# Side-chain swaps in a minibinder against a Bradyrhizobium YCII-related protein

The site posed a problem of mixed chemistry: a binder had to cover a stretch of β-sheet where methionine, leucine and tyrosine lay close to both acidic and basic side chains. The target was a YCII-related domain-containing protein from Bradyrhizobium, and the binder was a 79-residue minibinder. All structures and effects on binding described here were inferred by computation, not observed in experiments.

Target sequence: MAVLLVMDHTGDTRQHFDPNDSEQLAWANAHFNELTADGYTAAVRRSSGEAALIRTLDPTADETLFYPRLVGG

Starting binder: SNVQLFAANEGDGGRLVIIASPDEVRLAIVTVDDDKRTLNITISEDGEPLSKRDEDMVRDFALSINGVPDYKAVIRYTQ

In silico complex, binder last:
Amino acid sequence: MAVLLVMDHTGDTRQHFDPNDSEQLAWANAHFNELTADGYTAAVRRSSGEAALIRTLDPTADETLFYPRLVGG
Amino acid sequence: SNVQLFAANEGDGGRLVIIASPDEVRLAIVTVDDDKRTLNITISEDGEPLSKRDEDMVRDFALSINGVPDYKAVIRYTQ
């Protein structure tokens, strides 16, 4: 199972999917695109504990993080 | 600095903190040690440490979200 973790000012929401199930993976890809279109920034959490910014869903990643787009000063 | 901070619950009572800037993202794991009255902040790093200002922001945020403003917040870098 993999997870999409969406964070904002009010809390966090986890949405799980099975990347080996083609319908669930298709949902996850669509949801990824919806979130980024709505202004979220996406990152993958590595098993080492490091994160990296991504522009497309990585189907091999256990955890994908989303947080609101930064606004400049 | 233009850093924003977000938190999510982690298993075992810890917190995951996102340390976000326009072009990079860092993660911290925050755990509470009530015996030592400390808050341990472990930042994943294979480069330079955060600036002192950013470290202070992370300490203040972590103390606030855990409700322990009088604890000592300790930052360590791992990896």

The starting design faced the target mainly with its first three strands and nearby loops. A script chose the swaps, and each mutant was built on and compared with the template, meaning the best design up to that point.

## A20F

The A20F swap, in the binder's second strand, was predicted to diminish binding sharply. Ala20 had rested against the target's Tyr67 and Leu70, whereas the mutant could not be placed on the target with confidence. A phenyl ring probably needed more room than the methyl group it replaced.

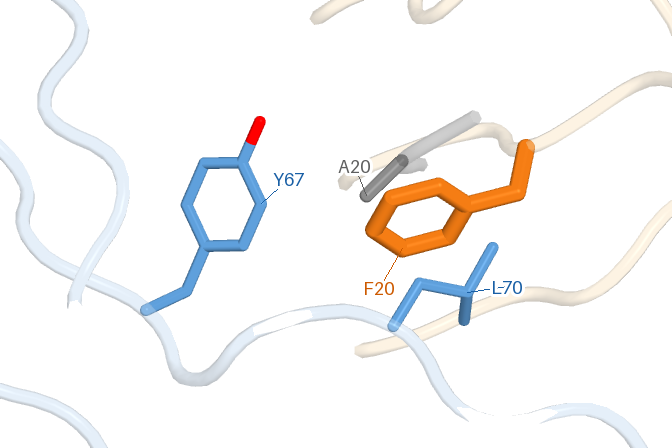
A20F beside target Tyr67 and Leu70, with the old side chain in gray, the new one in orange and target residues in blue. In every panel, a dashed line is a polar contact in that particular model; the text follows the consensus of the predictions, so the two can differ.

## E10L, I29D and K72R

Predicted affinity fell when E10L, I29D and K72R were combined. In the first strand, binder Glu10 had formed salt bridges with target Arg14 and Arg45, but leucine only grazed Arg14. The new Asp29, in the third strand, paired with Arg45, while binder Leu16 lost its packing on that residue. Position 72 made no lasting target contact in either form. The new ion pair apparently could not offset the losses, though the swaps were not separated.

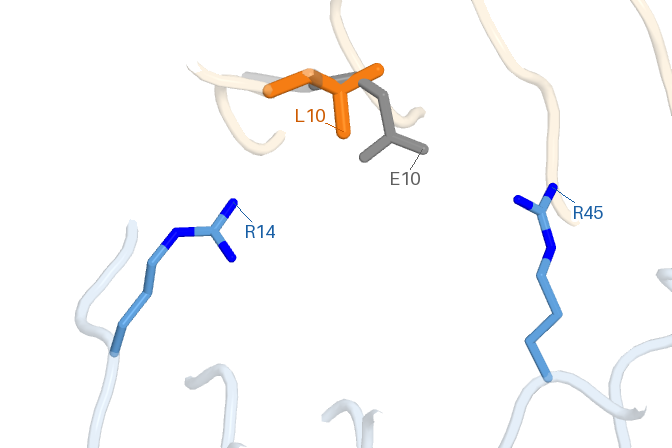
E10L with target Arg14 and Arg45.

## L27N

The L27N mutant ranked worse than the template. Leu27, in the binder's third strand, had packed against target Arg45, Ala51 and Leu65, while asparagine merely brushed Arg45 and the stretch from Gly49 to Ala51. Contacts elsewhere were both gained and lost. A small polar amide seemed a poor substitute for leucine over this largely nonpolar patch.

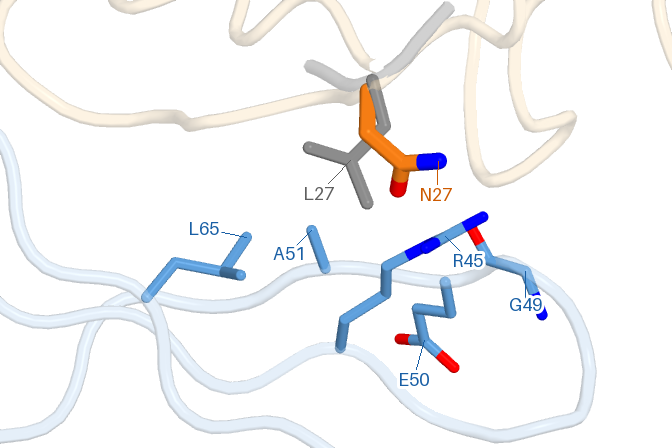
L27N among target Arg45, Gly49, Glu50, Ala51 and Leu65.

## I18E and L27F

With I18E and L27F together, the modelled interaction got much weaker. Ile18, in the binder's second strand, had covered target Met7 and Tyr67, near the patch under binder Leu27. No reliable complex emerged for the mutant. Burying a carboxylate, crowding in a ring, or both could have been responsible.

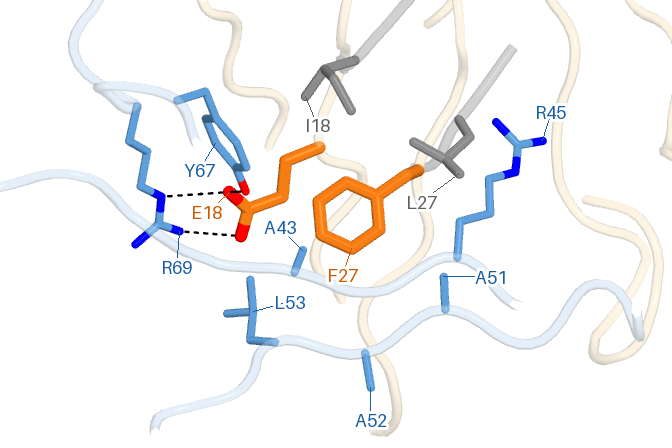
I18E and L27F with target residues including Arg45, Ala51, Leu53 and Tyr67.

## F6W and D46V

The pair F6W and D46V was predicted to boost binding, and this mutant became the template. In the first strand, Trp6 met the same target residues as phenylalanine had: Met7, Asp8, His9, Tyr67 and Pro68. In a binder loop, Asp46 had held a negative charge near target Glu50, which the neutral valine touched only lightly. A broader ring and relief of charge repulsion were both plausible contributions, even though binder Ala20 lost contact with target Leu70.

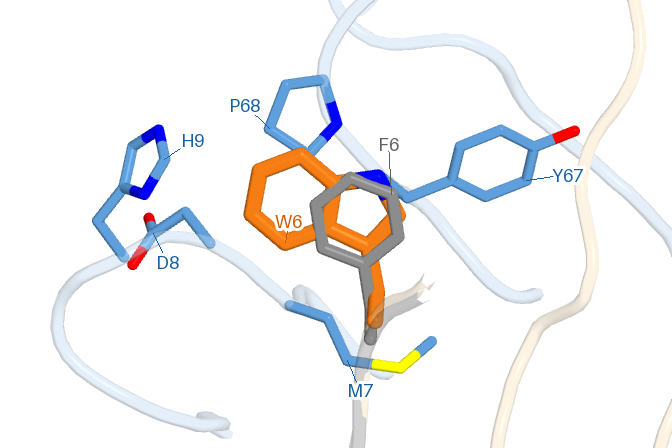
F6W with target Met7, Asp8, His9, Tyr67 and Pro68.

## I18V

Predicted affinity rose with I18V, which was carried forward. Valine lay against target Met7 and Tyr67 just as isoleucine had, so the contacts did not explain the gain. Removing one carbon while keeping a nonpolar, β-branched side chain may have eased a tight fit.

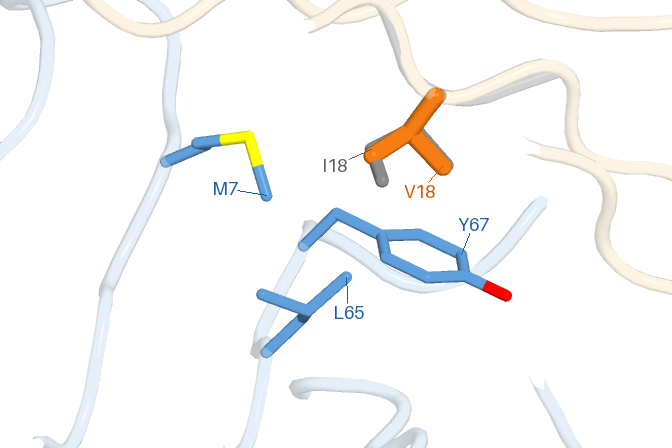
I18V near target Met7, Leu65 and Tyr67.

## V3I, S44V and V68S

A mutant with the loop swaps V3I, S44V and V68S ranked better and became the next template. Binder Ser44, hydrogen-bonded to the target backbone in the starting design, had by now only skimmed target Gly49 and Glu50. Valine packed against both. Binder positions 3 and 68 had no steady contact before or after, which made S44V the likeliest contributor, although it was never tested alone.

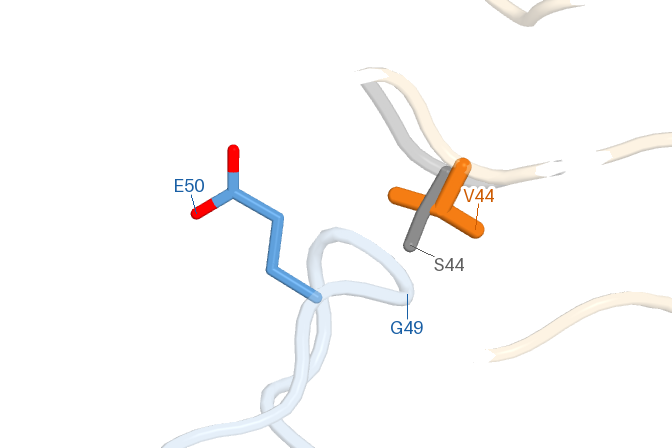
S44V next to target Gly49 and Glu50.

## W6F and E10L

Combining W6F with E10L was predicted to be harmful. Phe6 kept the same target partners as tryptophan, but Leu10 made only glancing contact with target Arg14 and Arg45, where glutamate had formed salt bridges. Binder Leu16 also came off Arg45, while binder Ala20 regained target Leu70. Lost charge pairing offered the clearest explanation, and the smaller ring may have added to the cost.

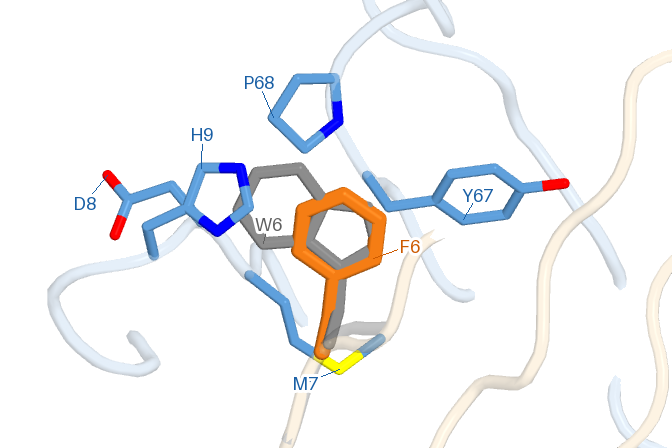
W6F alongside target Met7, Asp8, His9, Tyr67 and Pro68.

## W6F, A8D and E45D

Predicted affinity fell steeply with W6F, A8D and E45D, and the binding geometry became uncertain. Ala8, beside Trp6 on the binder's first strand, had nestled against target Leu5, Met7 and Asp12. The binder's loop residue Glu45 had only grazed target Glu50. An aspartate forced among nonpolar groups and next to another acid was the main suspect, but the three swaps could not be disentangled.

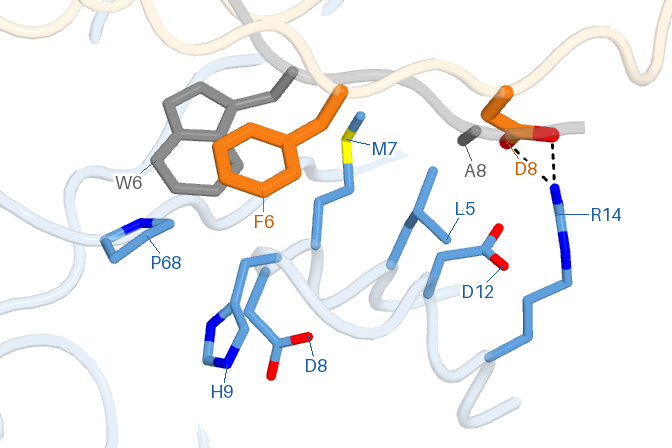
W6F and A8D with target residues including Leu5, Met7, His9 and Asp12.

## L16I

The modelled interaction got weaker with L16I, in the second strand. Leucine had reached both Arg45 and Leu65 of the target, whereas isoleucine kept only Arg45. The two side chains are isomers, so shape was the probable cause: branching closer to the backbone seemed to leave Leu65 out of reach.

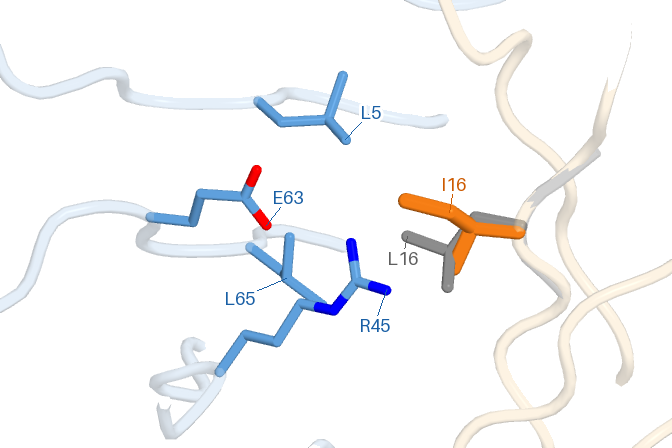
L16I with target Leu5, Arg45, Glu63 and Leu65.

## V25T

The V25T mutant ranked far worse. Val25, in the binder's third strand, had sat on target Ala51, Ala52, Leu53 and Tyr67, and with threonine no dependable binding arrangement was found. Threonine has nearly the shape of valine but trades a methyl for a hydroxyl, which suggested a penalty for burying a polar group here.

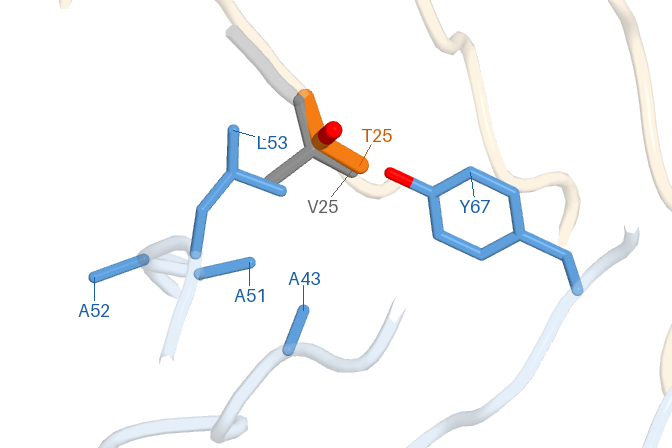
V25T laid onto the template's pose, with target Ala43, Ala51, Ala52, Leu53 and Tyr67.

## E45R

Reversing a binder loop charge with E45R was predicted to diminish binding. Glutamate and arginine alike made only marginal contact with target Glu50, and no salt bridge appeared despite the now opposite charges. The contacts left the decline unexplained.

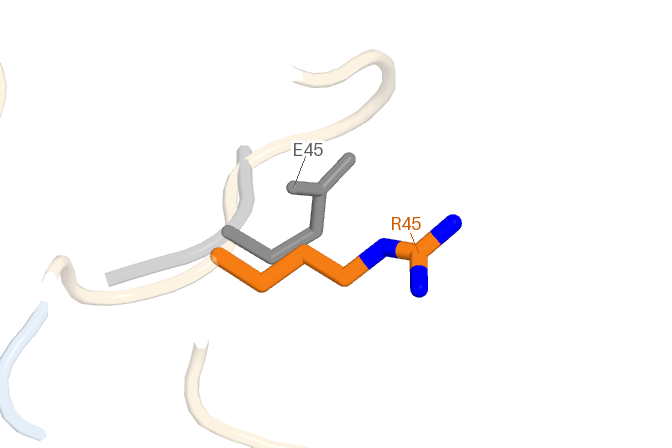
E45R in the binder, with no target residue close enough to be drawn.

## E10K

On its own, E10K lowered predicted affinity. The salt bridges to target Arg14 and Arg45 disappeared, lysine scarcely reached Arg14, and binder Leu16 again lost its packing on Arg45. Glu10 had also lain near the like charge of target Glu63, but pairing with the arginines appeared to outweigh that repulsion.

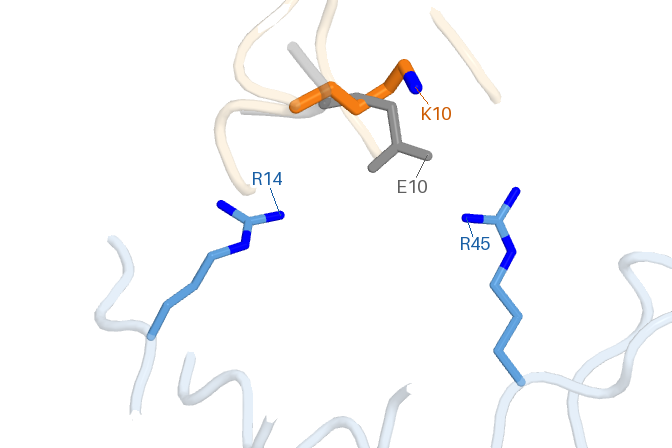
E10K beside target Arg14 and Arg45.

## E48D

The loop swap E48D was predicted to be very harmful. Binder Glu48 had made no persistent contact with the target, yet the mutant could not be positioned reliably. The interface offered no explanation, and an effect on the loop's own conformation remained only a guess.

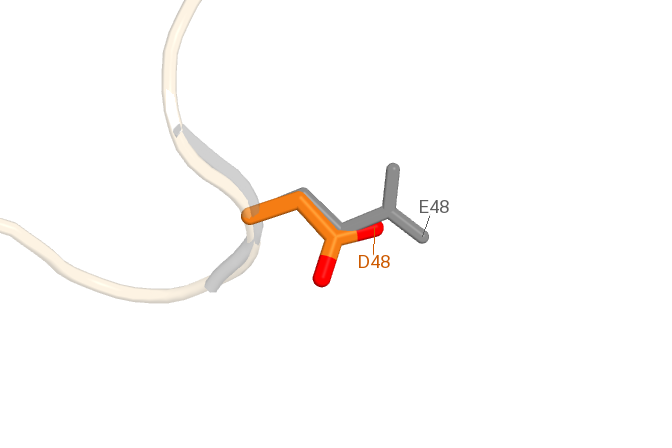
E48D laid onto the template's pose, with no target residue near enough to be drawn.

## E10Y and L27A

Together, E10Y and L27A made the modelled interaction far weaker, leaving no trustworthy model of the complex. Tyrosine lacked the charge that Glu10 had offered target Arg14 and Arg45, and alanine lacked the bulk that Leu27 had laid over target Arg45, Ala51 and Leu65. Giving up charge pairing and packing at once may have been too much.

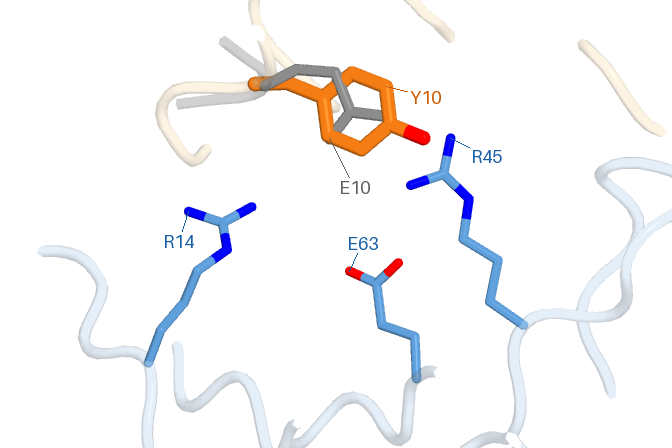
E10Y laid onto the template's pose, with target Arg14, Arg45 and Glu63.

## V18W

With V18W, predicted affinity dropped sharply. Valine had fitted against target Met7 and Tyr67, but the tryptophan mutant found no convincing placement. Since valine had also outranked isoleucine, space at this position was probably limited.

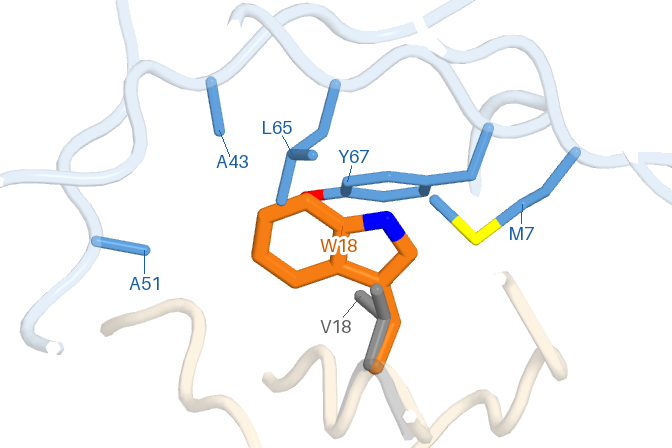
V18W laid onto the template's pose, with target Met7, Ala43, Ala51, Leu65 and Tyr67.

## L27M and E45L

The mutant carrying L27M and E45L ranked worse. Met27 kept leucine's contacts with target Ala51 and Leu65 but not with target Arg45, which also lost its packing from binder Leu16. The binder's new Leu45 gave up a faint contact with target Glu50. Poorer coverage of the arginine was a reasonable explanation, though neither swap was isolated.

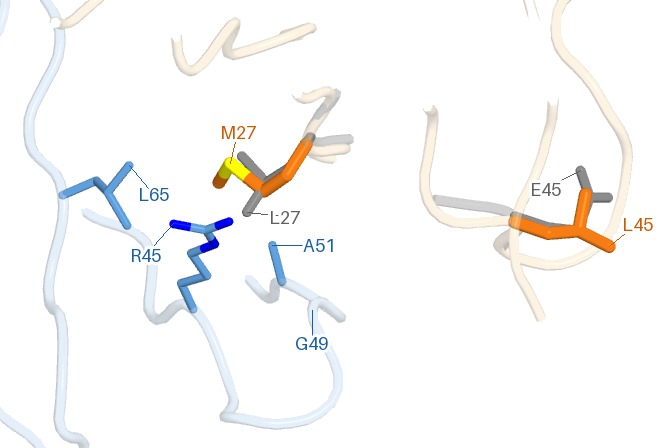
L27M and E45L with target Arg45, Gly49, Ala51 and Leu65.

## D23Y and L27M

Pairing D23Y with L27M was predicted to diminish binding greatly. Binder Met27 and Leu16 again failed to pack on target Arg45, while loop position 23 only brushed target Leu53 as either aspartate or tyrosine. The contacts did not show why this mutant fared so much worse than the previous one.

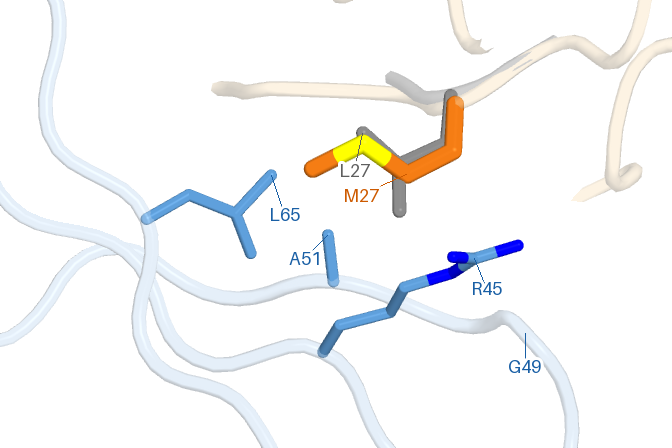
L27M near target Arg45, Gly49, Ala51 and Leu65.

## The design with V3I, F6W, I18V, S44V, D46V and V68S

The best design overall carried these six swaps and ranked far better than the start, with a confidently predicted interface.

Final binder: SNIQLWAANEGDGGRLVVIASPDEVRLAIVTVDDDKRTLNITIVEVGEPLSKRDEDMVRDFALSINGSPDYKAVIRYTQ

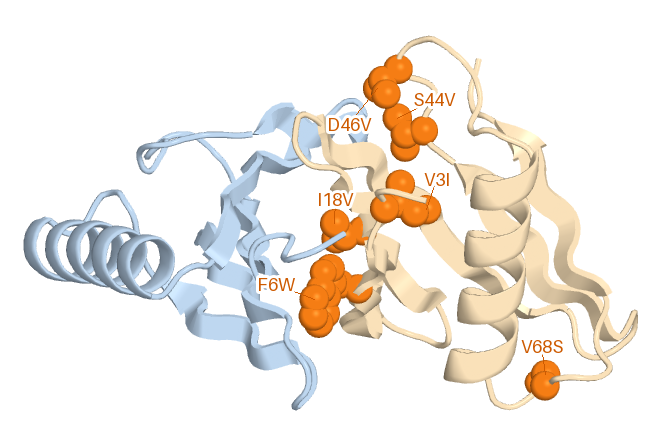
The whole final complex, with the target in pale blue, the binder in pale orange and side chains that differ from the start as orange spheres.

## What the predictions favored

The predictions favored a closely fitted nonpolar face on the binder. This included a large aromatic residue at position 6 over target Met7, His9 and Tyr67, small alanines at 8 and 20, and valines at 18 and 25. Leucines at 16 and 27 covered target Arg45 and Leu65, and every mutant that replaced either ranked worse.

Around that face, the favored designs kept binder Glu10 paired with target Arg14 and Arg45, next to backbone hydrogen bonds from binder Asn9. They also placed neutral valines at 44 and 46 near target Glu50, although each of these arrived with other swaps.

The changes to avoid were large rings at binder positions 18 and 20, polar groups at 25 and 27, and loss of the negative charge at 10. Acids at 8 and 18 were suspect too, on evidence from combined swaps. Even conservative changes such as L16I and E48D were predicted to be harmful, so chemical similarity alone was an unreliable guide at this site.